# Nanobody design against the chaperone modulatory protein CbpM

Target, CbpM from *Halioglobus* sp.: MAELVLSISTQELCQYQELSQHLIVEIVEHGIAQPVEGKDFVNWVFDTGSVRWLKKAVRLHYDLELDWIAVATVIELLQENESLRKKNQCLEQQLNRFSDR

Starting nanobody, numbered sequentially along its chain: EVQLQASGGGLVQAGGSLRLSCAASGSISDFLRIAWYRQSPGKERELVAKSVAGIPSYADSVKGRFTISNDAAKNTVDLQMNSLKPEDTAVYYCNAGPFGRSRYYFDLDDVWGQGTQVTVSS

Backbone model:
């Protein structure tokens, strides 16, 4: 079986990303990020792409003094914005290919 | 549909101990959060303790005296209450959720059990 090692454990998040246990729990409790595996904290595993969102949530909470519900809303909007920008870029590339001919 | 059952209440002298249990008809490990609330006469229901993904936290009024723990073998979340005081007298409720919760619904998906009376005499 080919394994894609695209995951990070909560232990690794605490050790290497300077995220406290309390912060990770708050982020998950408010739906800002979800583990891809595990039913409890010690067994949680996250997609490595989630690390930037976890860290951004902590920054929003402390730098802007947002409560976690507000952080969750902002993160959701940022994620949607990123998705829409990527789709727009893809559509523009398709249009440019046709207009060059 | 998951049902919760709280048990273990009773009458106890101040300084004594009780252990409450919250049993579920489904797997308790499937819930992100299990919590214990209490409601004293004339007061609003208040959070006592919660376990989010196995990580406990406590209200200041019970910290150091109460311990929340999961018992996977019994499929329960227990609340060990030590050094009980008359002000701990209340109906205690267990609550579970959110699991699979949409981030748009802040107060939905909670499941509540029937309460269990704890009475602490002086």
């Amino acid at each position: 079986m080919a394994e894609l090692v695209l995951s990070i454990s909560t232990q690794e998040l605490c050790q290497y990303q300077e995220l406290s246990q309390h912060l990770i729990v708050e982020i998950v409790e408010h739906g800002i990020a979800q583990p891809v595996e595990g039913k409890d904290f010690v067994n949680w595993v996250f997609d490595t792409g989630s690390v930037r969102w976890l860290k951004k949530a902590v920054r929003l909470h402390y730098d802007l003094e947002l409560d976690w519900i507000a952080v969750a809303t902002v993160i959701e909007l940022l994620q949607e914005n990123e998705s829409l920008r990527k789709k727009n870029q893809c559509l523009e590339q398709q249009l440019n290919r046709f207009s060059d001919r | 549909e998951v049902q919760l059952q709280a048990s273990g209440g009773g009458l106890v002298q101040a300084g004594g101990s009780l252990r409450l249990s919250c049993a579920a008809s489904g797997s308790i490990s499937d819930f992100l959060r299990i919590a214990w609330y209490r409601q004293s006469p004339g007061k609003e229901r208040e959070l006592v303790a919660k376990s989010v993904a196995g990580i406990p936290s406590y209200a200041d009024s019970v910290k150091g005296r109460f311990t929340i723990s999961n018992d996977a073998a019994k499929n329960t979340v227990d609340l060990q209450m030590n050094s009980l005081k008359p002000e701990d007298t209340a109906v205690y409720y267990c609550n579970a959720g959110p699991f699979g919760r949409s981030r748009y619904y802040f107060d939905l998906d909670d499941v509540w059990g029937q309460g269990t009376q704890v009475t602490v005499s002086s």

All structures and binding effects here are computed, not measured, and may be mistaken.

## 1. L32->F

The starting nanobody, our first baseline, has no reliable docking position, so its contacts are unknown. What does the larger, aromatic L32->F do in its CDR1 loop?

Prediction: The mutant is expected to be a weaker binder. Its placement is also uncertain, so no contacts explain the loss.

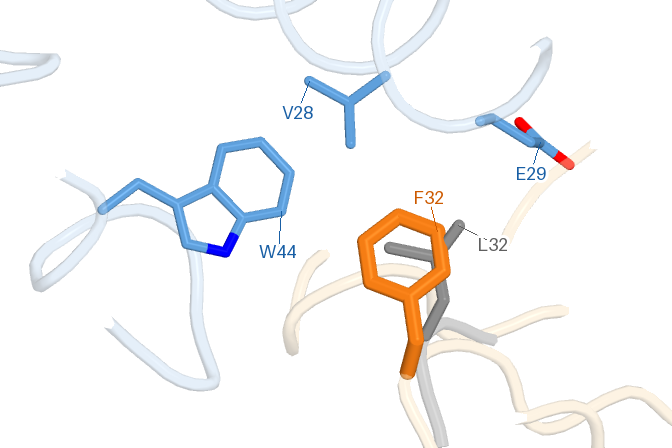
Binder L32->F with target V28, E29 and W44, showing the old side chain in gray, the new in orange and the target in blue. The close-ups each come from a single predicted structure, whose polar contacts are dashed; a bond that most other predictions lack is treated as absent in the text.

## 2. L32->V

How does the smaller, β-branched L32->V fare at the same binder position?

Prediction: A predicted loss, again without a dependable model of the complex. Leucine stays.

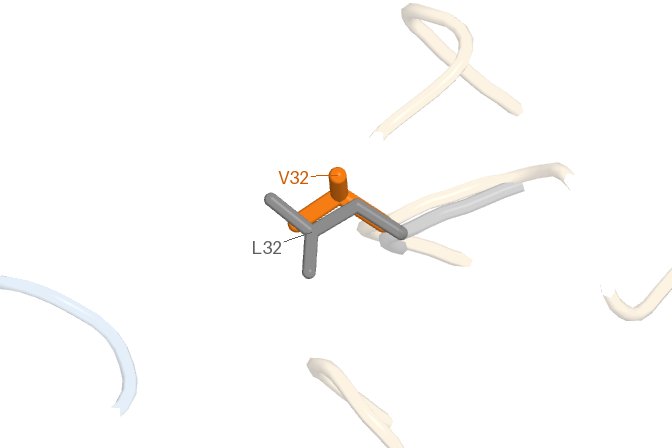
Binder L32->V, with the old binder overlaid on the new pose and no target residue near enough to draw.

## 3. R33->L

R33->L trades a positive charge in the binder's CDR1 for a hydrophobic side chain. What follows?

Prediction: The replacement is predicted to be harmful. The charge may matter, but neither version docks clearly enough to tell.

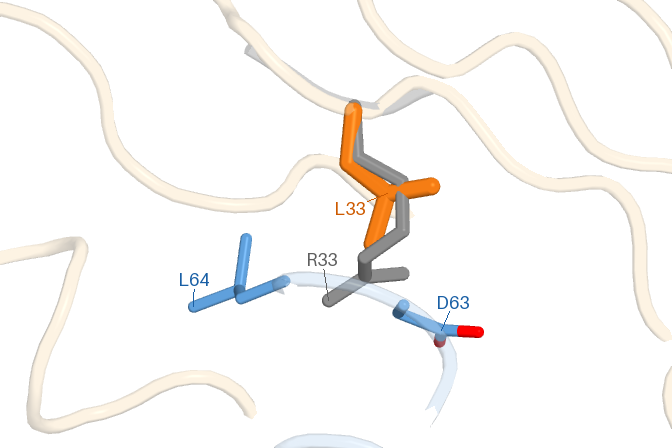
Binder R33->L with target D63 and L64, the old binder overlaid on the new pose.

## 4. S29->T and L32->I

What happens when S29->T and L32->I put two β-branched residues into the binder's CDR1?

Prediction: A weaker binder is expected. Docking remains unresolved, and the two effects cannot be separated.

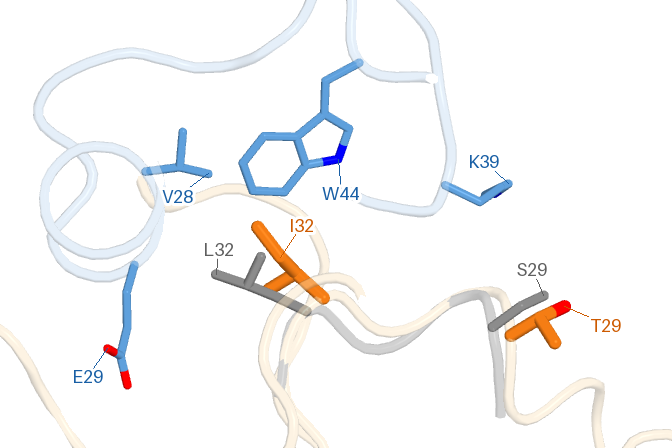
Binder S29->T and L32->I with target V28, E29, K39 and W44.

## 5. K50->T

In the binder's CDR2, K50->T makes a long, positive side chain short and neutral. What is the effect?

Prediction: This is a predicted loss, with no trustworthy contacts to explain it. The starting sequence remains the baseline.

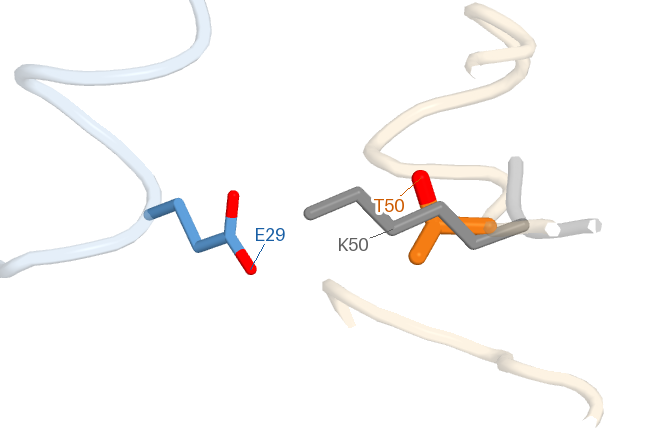
Binder K50->T with target E29.

## 6. A53->G

A53->G removes a single methyl group from the binder's CDR2. Does it matter?

Prediction: The mutant is expected to be a much stronger binder and becomes the baseline. It now docks in a defined way, with a backbone-to-backbone hydrogen bond from binder G53 to target F41. Having no side chain probably lets glycine approach closely or adopt the backbone angles this bond needs.

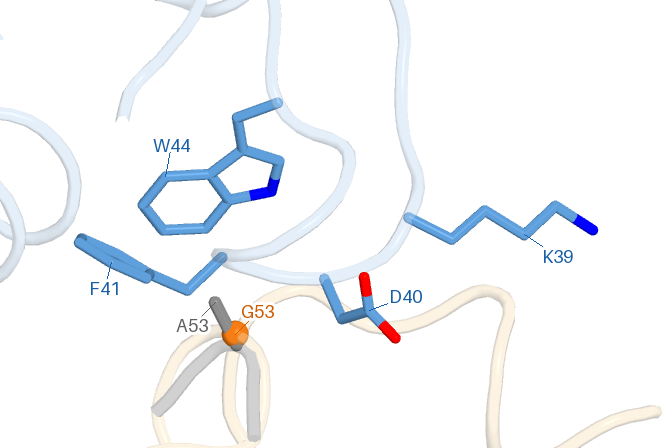
Binder A53->G with target K39, D40, F41 and W44.

## 7. Y105->P

Binder Y105, in CDR3, makes no consistent contact with the target. What does the backbone-restricting Y105->P do?

Prediction: It is predicted to be harmless but brings no gain, so tyrosine stays. Proline makes no lasting contact either, suggesting that the position contributes little in this arrangement.

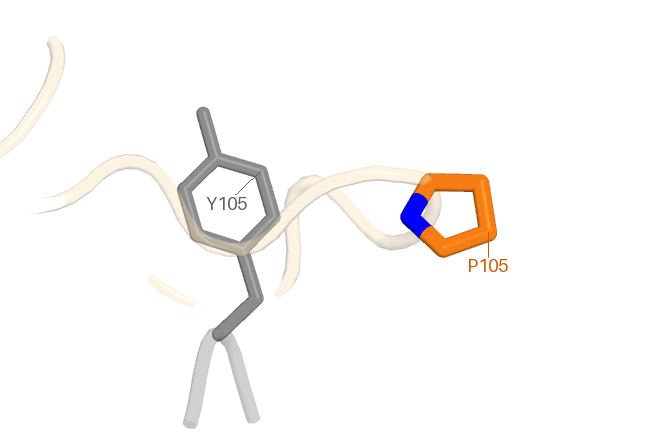
Binder Y105->P, with the old binder overlaid on the new pose and no target residue near enough to draw.

## 8. G97->R and Y104->G

Neither G97 nor Y104 in the binder's CDR3 holds a steady target contact. How do G97->R and Y104->G fare together?

Prediction: A predicted gain, and both enter the baseline. R97 hydrogen-bonds to the backbone of target E29, while G104 grazes target G31 and E76. The binder shifts: its L32 meets target P35, its F106 meets target T73, and its S102 forms a backbone hydrogen bond to target Q34. The added bond, the reduced bulk or both could be responsible.

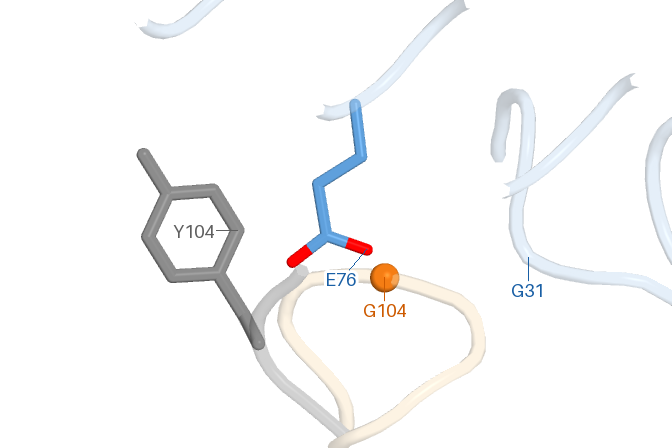
Binder Y104->G with target G31 and E76, the old binder overlaid on the new pose.

## 9. L32->E and V52->R

Binder L32 rests against target V28, P35 and W44, and binder V52 against target V25 and E29. What comes of charging both with L32->E and V52->R?

Prediction: The pair is predicted to be very harmful, and the defined docking disappears. Burying glutamate near target E29, or crowding arginine into valine's space, could each be costly.

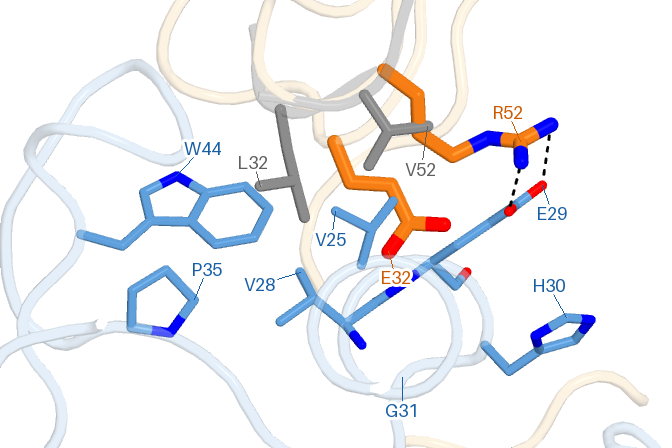
Binder L32->E and V52->R with target residues including V25, V28, E29, P35 and W44.

## 10. L108->M

Binder L108, in CDR3, only brushes target E29 and G31. What does the more flexible L108->M change?

Prediction: Binding is expected to stay level, and the baseline stands. M108 lies against target H30, but binder L32 loses target P35 and binder Y105 loses target A72. These changes may cancel out.

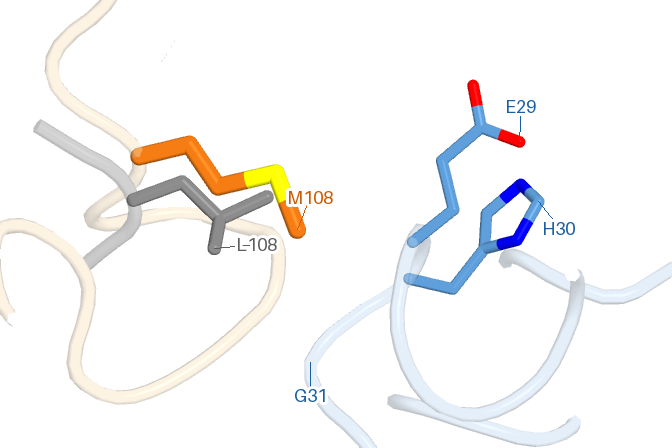
Binder L108->M with target E29, H30 and G31.

## 11. V52->Y and F99->Q

Binder V52 contacts target V25 and E29, while F99 in CDR3 sits on target P35. What do V52->Y and F99->Q do?

Prediction: A large predicted loss, leaving no reliable docking. Tyrosine may be too bulky against the target helix, and polar glutamine may be a poor partner for proline's ring. Neither replacement is tested alone.

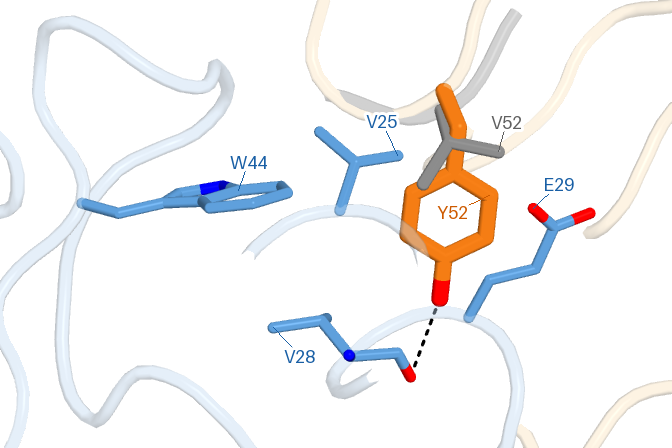
Binder V52->Y with target V25, V28, E29 and W44.

## 12. G104->S

Binder G104 lightly touches target G31 and E76. What happens when G104->S introduces a hydroxyl?

Prediction: The replacement is predicted to be neutral and is not kept. S104 hydrogen-bonds to target E76, and binder D107 is no longer close to that like charge. However, binder L32 and Y105 lose target P35 and A72 respectively, perhaps offsetting the benefit.

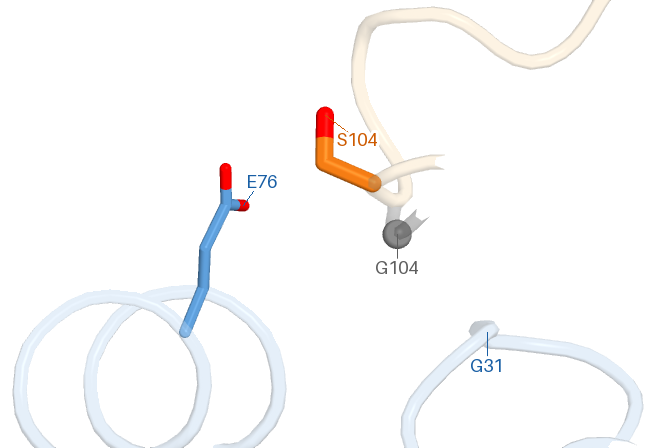
Binder G104->S with target G31 and E76.

## 13. L32->R

Binder L32 lies on the nonpolar patch of target V28, P35 and W44. How does the long, positive L32->R fare?

Prediction: A stronger binder is expected, and R32 joins the baseline. It runs along target V28, E29, H30 and G31, hydrogen-bonding to the E29 backbone. Arginine plausibly suits this helix end, where backbone carbonyls are exposed.

The binder also repositions. Its S29 gains target K39, and its F99 gains target V28 and Q34. It gives up its D30 salt bridge to target K39, its I55 contact with target Q21 and its R97 bond to target E29.

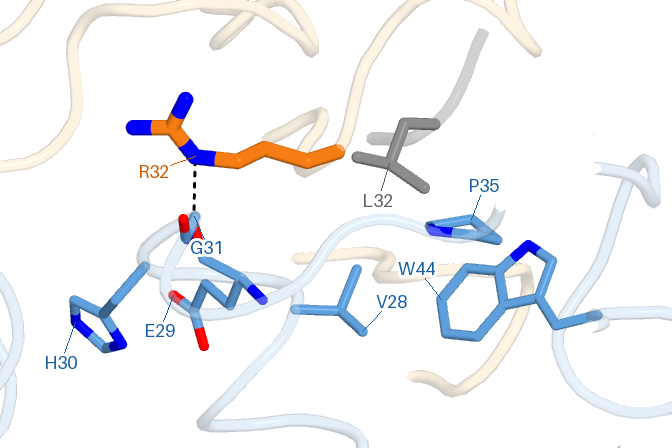
Binder L32->R with target V28, E29, H30, G31, P35 and W44.

## 14. G53->V and I55->M

In CDR2, binder G53 bonds to the backbone of target F41, and binder I55 leans on target V25 and F41. What follows from G53->V and I55->M?

Prediction: Together they are predicted to be harmful. V53 contacts target W44 and makes a backbone hydrogen bond to it instead of F41, while M55 touches target V25 and W44. Binder V52 gains target V28, but binder R32 loses its packing on V28 and E29, and binder S29 leaves target K39. Bulk at position 53 may displace the loop, though methionine could contribute.

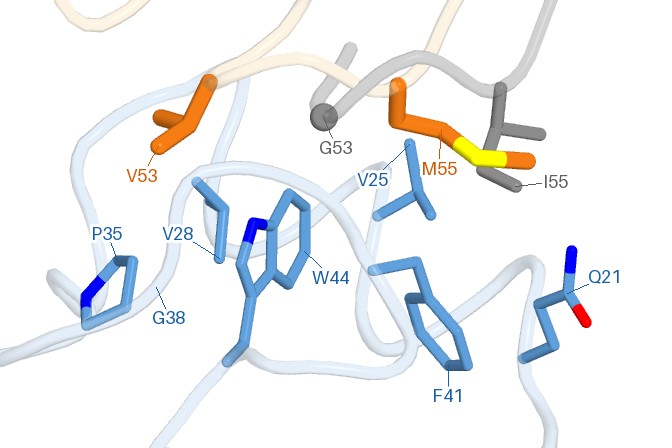
Binder G53->V and I55->M with target residues including V25, V28, F41 and W44.

## 15. G104->A

Binder G104 now makes a backbone hydrogen bond to target E76. What does adding a methyl group with G104->A do?

Prediction: Little change in binding is expected, so glycine stays. A104 just grazes target T73. Binder R103 loses its packing on target G31 and its bond to Q79, and binder Y105 its backbone bond to T73. The contacts do not explain the level result, unless they contribute little.

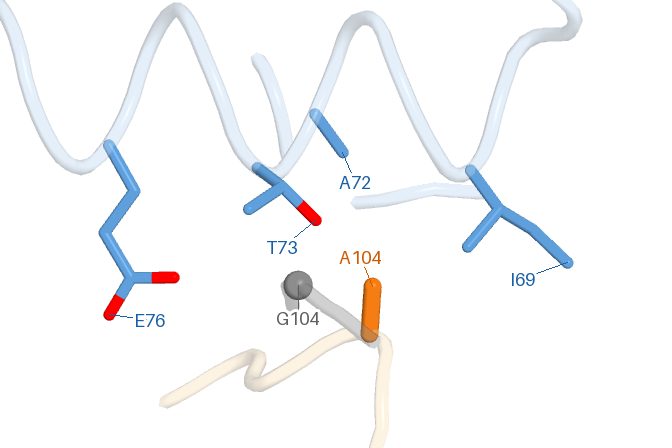
Binder G104->A with target I69, A72, T73 and E76.

## 16. G53->L

Binder G53 pairs its backbone with that of target F41. What is the effect of the hydrophobic G53->L alone?

Prediction: The mutant is expected to be a much weaker binder. L53 nestles against target V28, P35 and W44, and binder V52 and I55 gain V28 and W44 respectively. Yet the F41 bond is gone, as are the links from binder S29, F99 and G100 to target K39, P35 and Q34. Extra hydrophobic contact apparently cannot replace the close backbone fit.

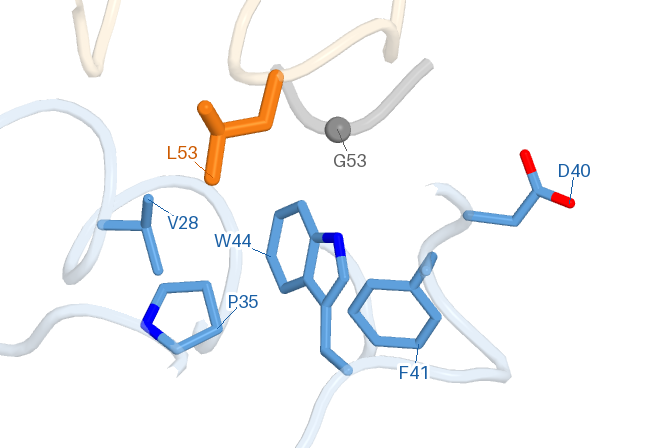
Binder G53->L with target V28, P35, D40, F41 and W44.

## 17. R32->L and F99->W

Binder R32 spans target V28 to G31 and bonds to the E29 backbone, while binder F99 touches target V28, Q34 and P35. How do R32->L and F99->W fare?

Prediction: A predicted loss, so the baseline holds. L32 contacts target V28 and W44, and W99 contacts target P35, G38 and W44. The binder shifts, regaining the D30, I55 and R97 contacts given up in mutant 13, but its S29 loses target K39 and its R103 loses packing on target G31 and the Q79 bond. Removing the helpful arginine is a likely cause, while tryptophan's own effect is unknown.

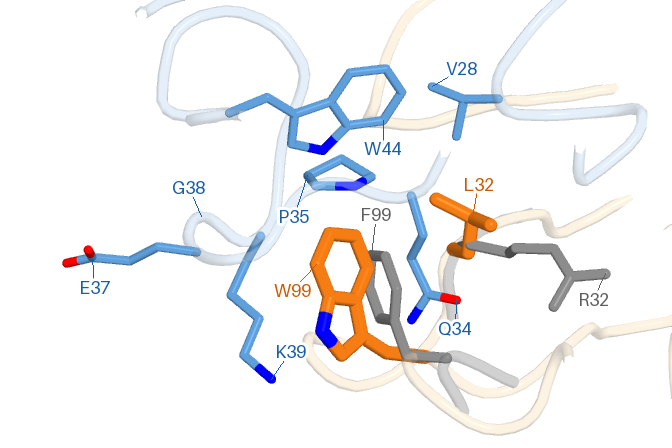
Binder R32->L and F99->W with target residues including V28, Q34, P35, G38 and W44, the old binder overlaid on the new pose.

## What the predictions favor

The best design is mutant 13, carrying L32->R, A53->G, G97->R and Y104->G. It is expected to be a much stronger binder than the start, with moderate confidence in its modelled interface.

Final nanobody: EVQLQASGGGLVQAGGSLRLSCAASGSISDFRRIAWYRQSPGKERELVAKSVGGIPSYADSVKGRFTISNDAAKNTVDLQMNSLKPEDTAVYYCNARPFGRSRGYFDLDDVWGQGTQVTVSS

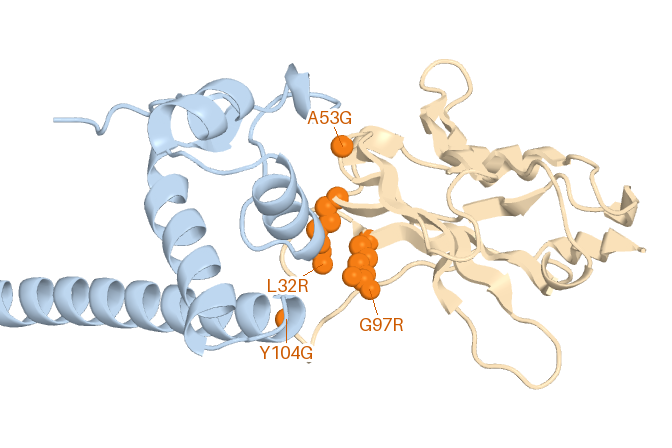
The final complex, with the target pale blue, the binder pale orange and side chains that differ from the start as orange spheres.

Above all, the predictions favor glycine at binder position 53, backbone-bonded to target F41. Alanine and leucine both fare far worse.

Around target E29, they favor positive side chains: binder R32 bonds to its backbone, while R33 and K50 form salt bridges with it. Nonpolar binder residues complete this patch, with V52 and I55 on target V25 and aromatic F99 on target V28, Q34 and P35.

Binder R103 to Y105 reach the target helix bearing T73, E76 and Q79. This edge looks more tolerant, with glycine, serine and alanine comparable at position 104.

The predictions argue against a side chain at 53 and, on the evidence of paired replacements only, against a large residue at 52, an acidic one at 32 or a polar one at 99.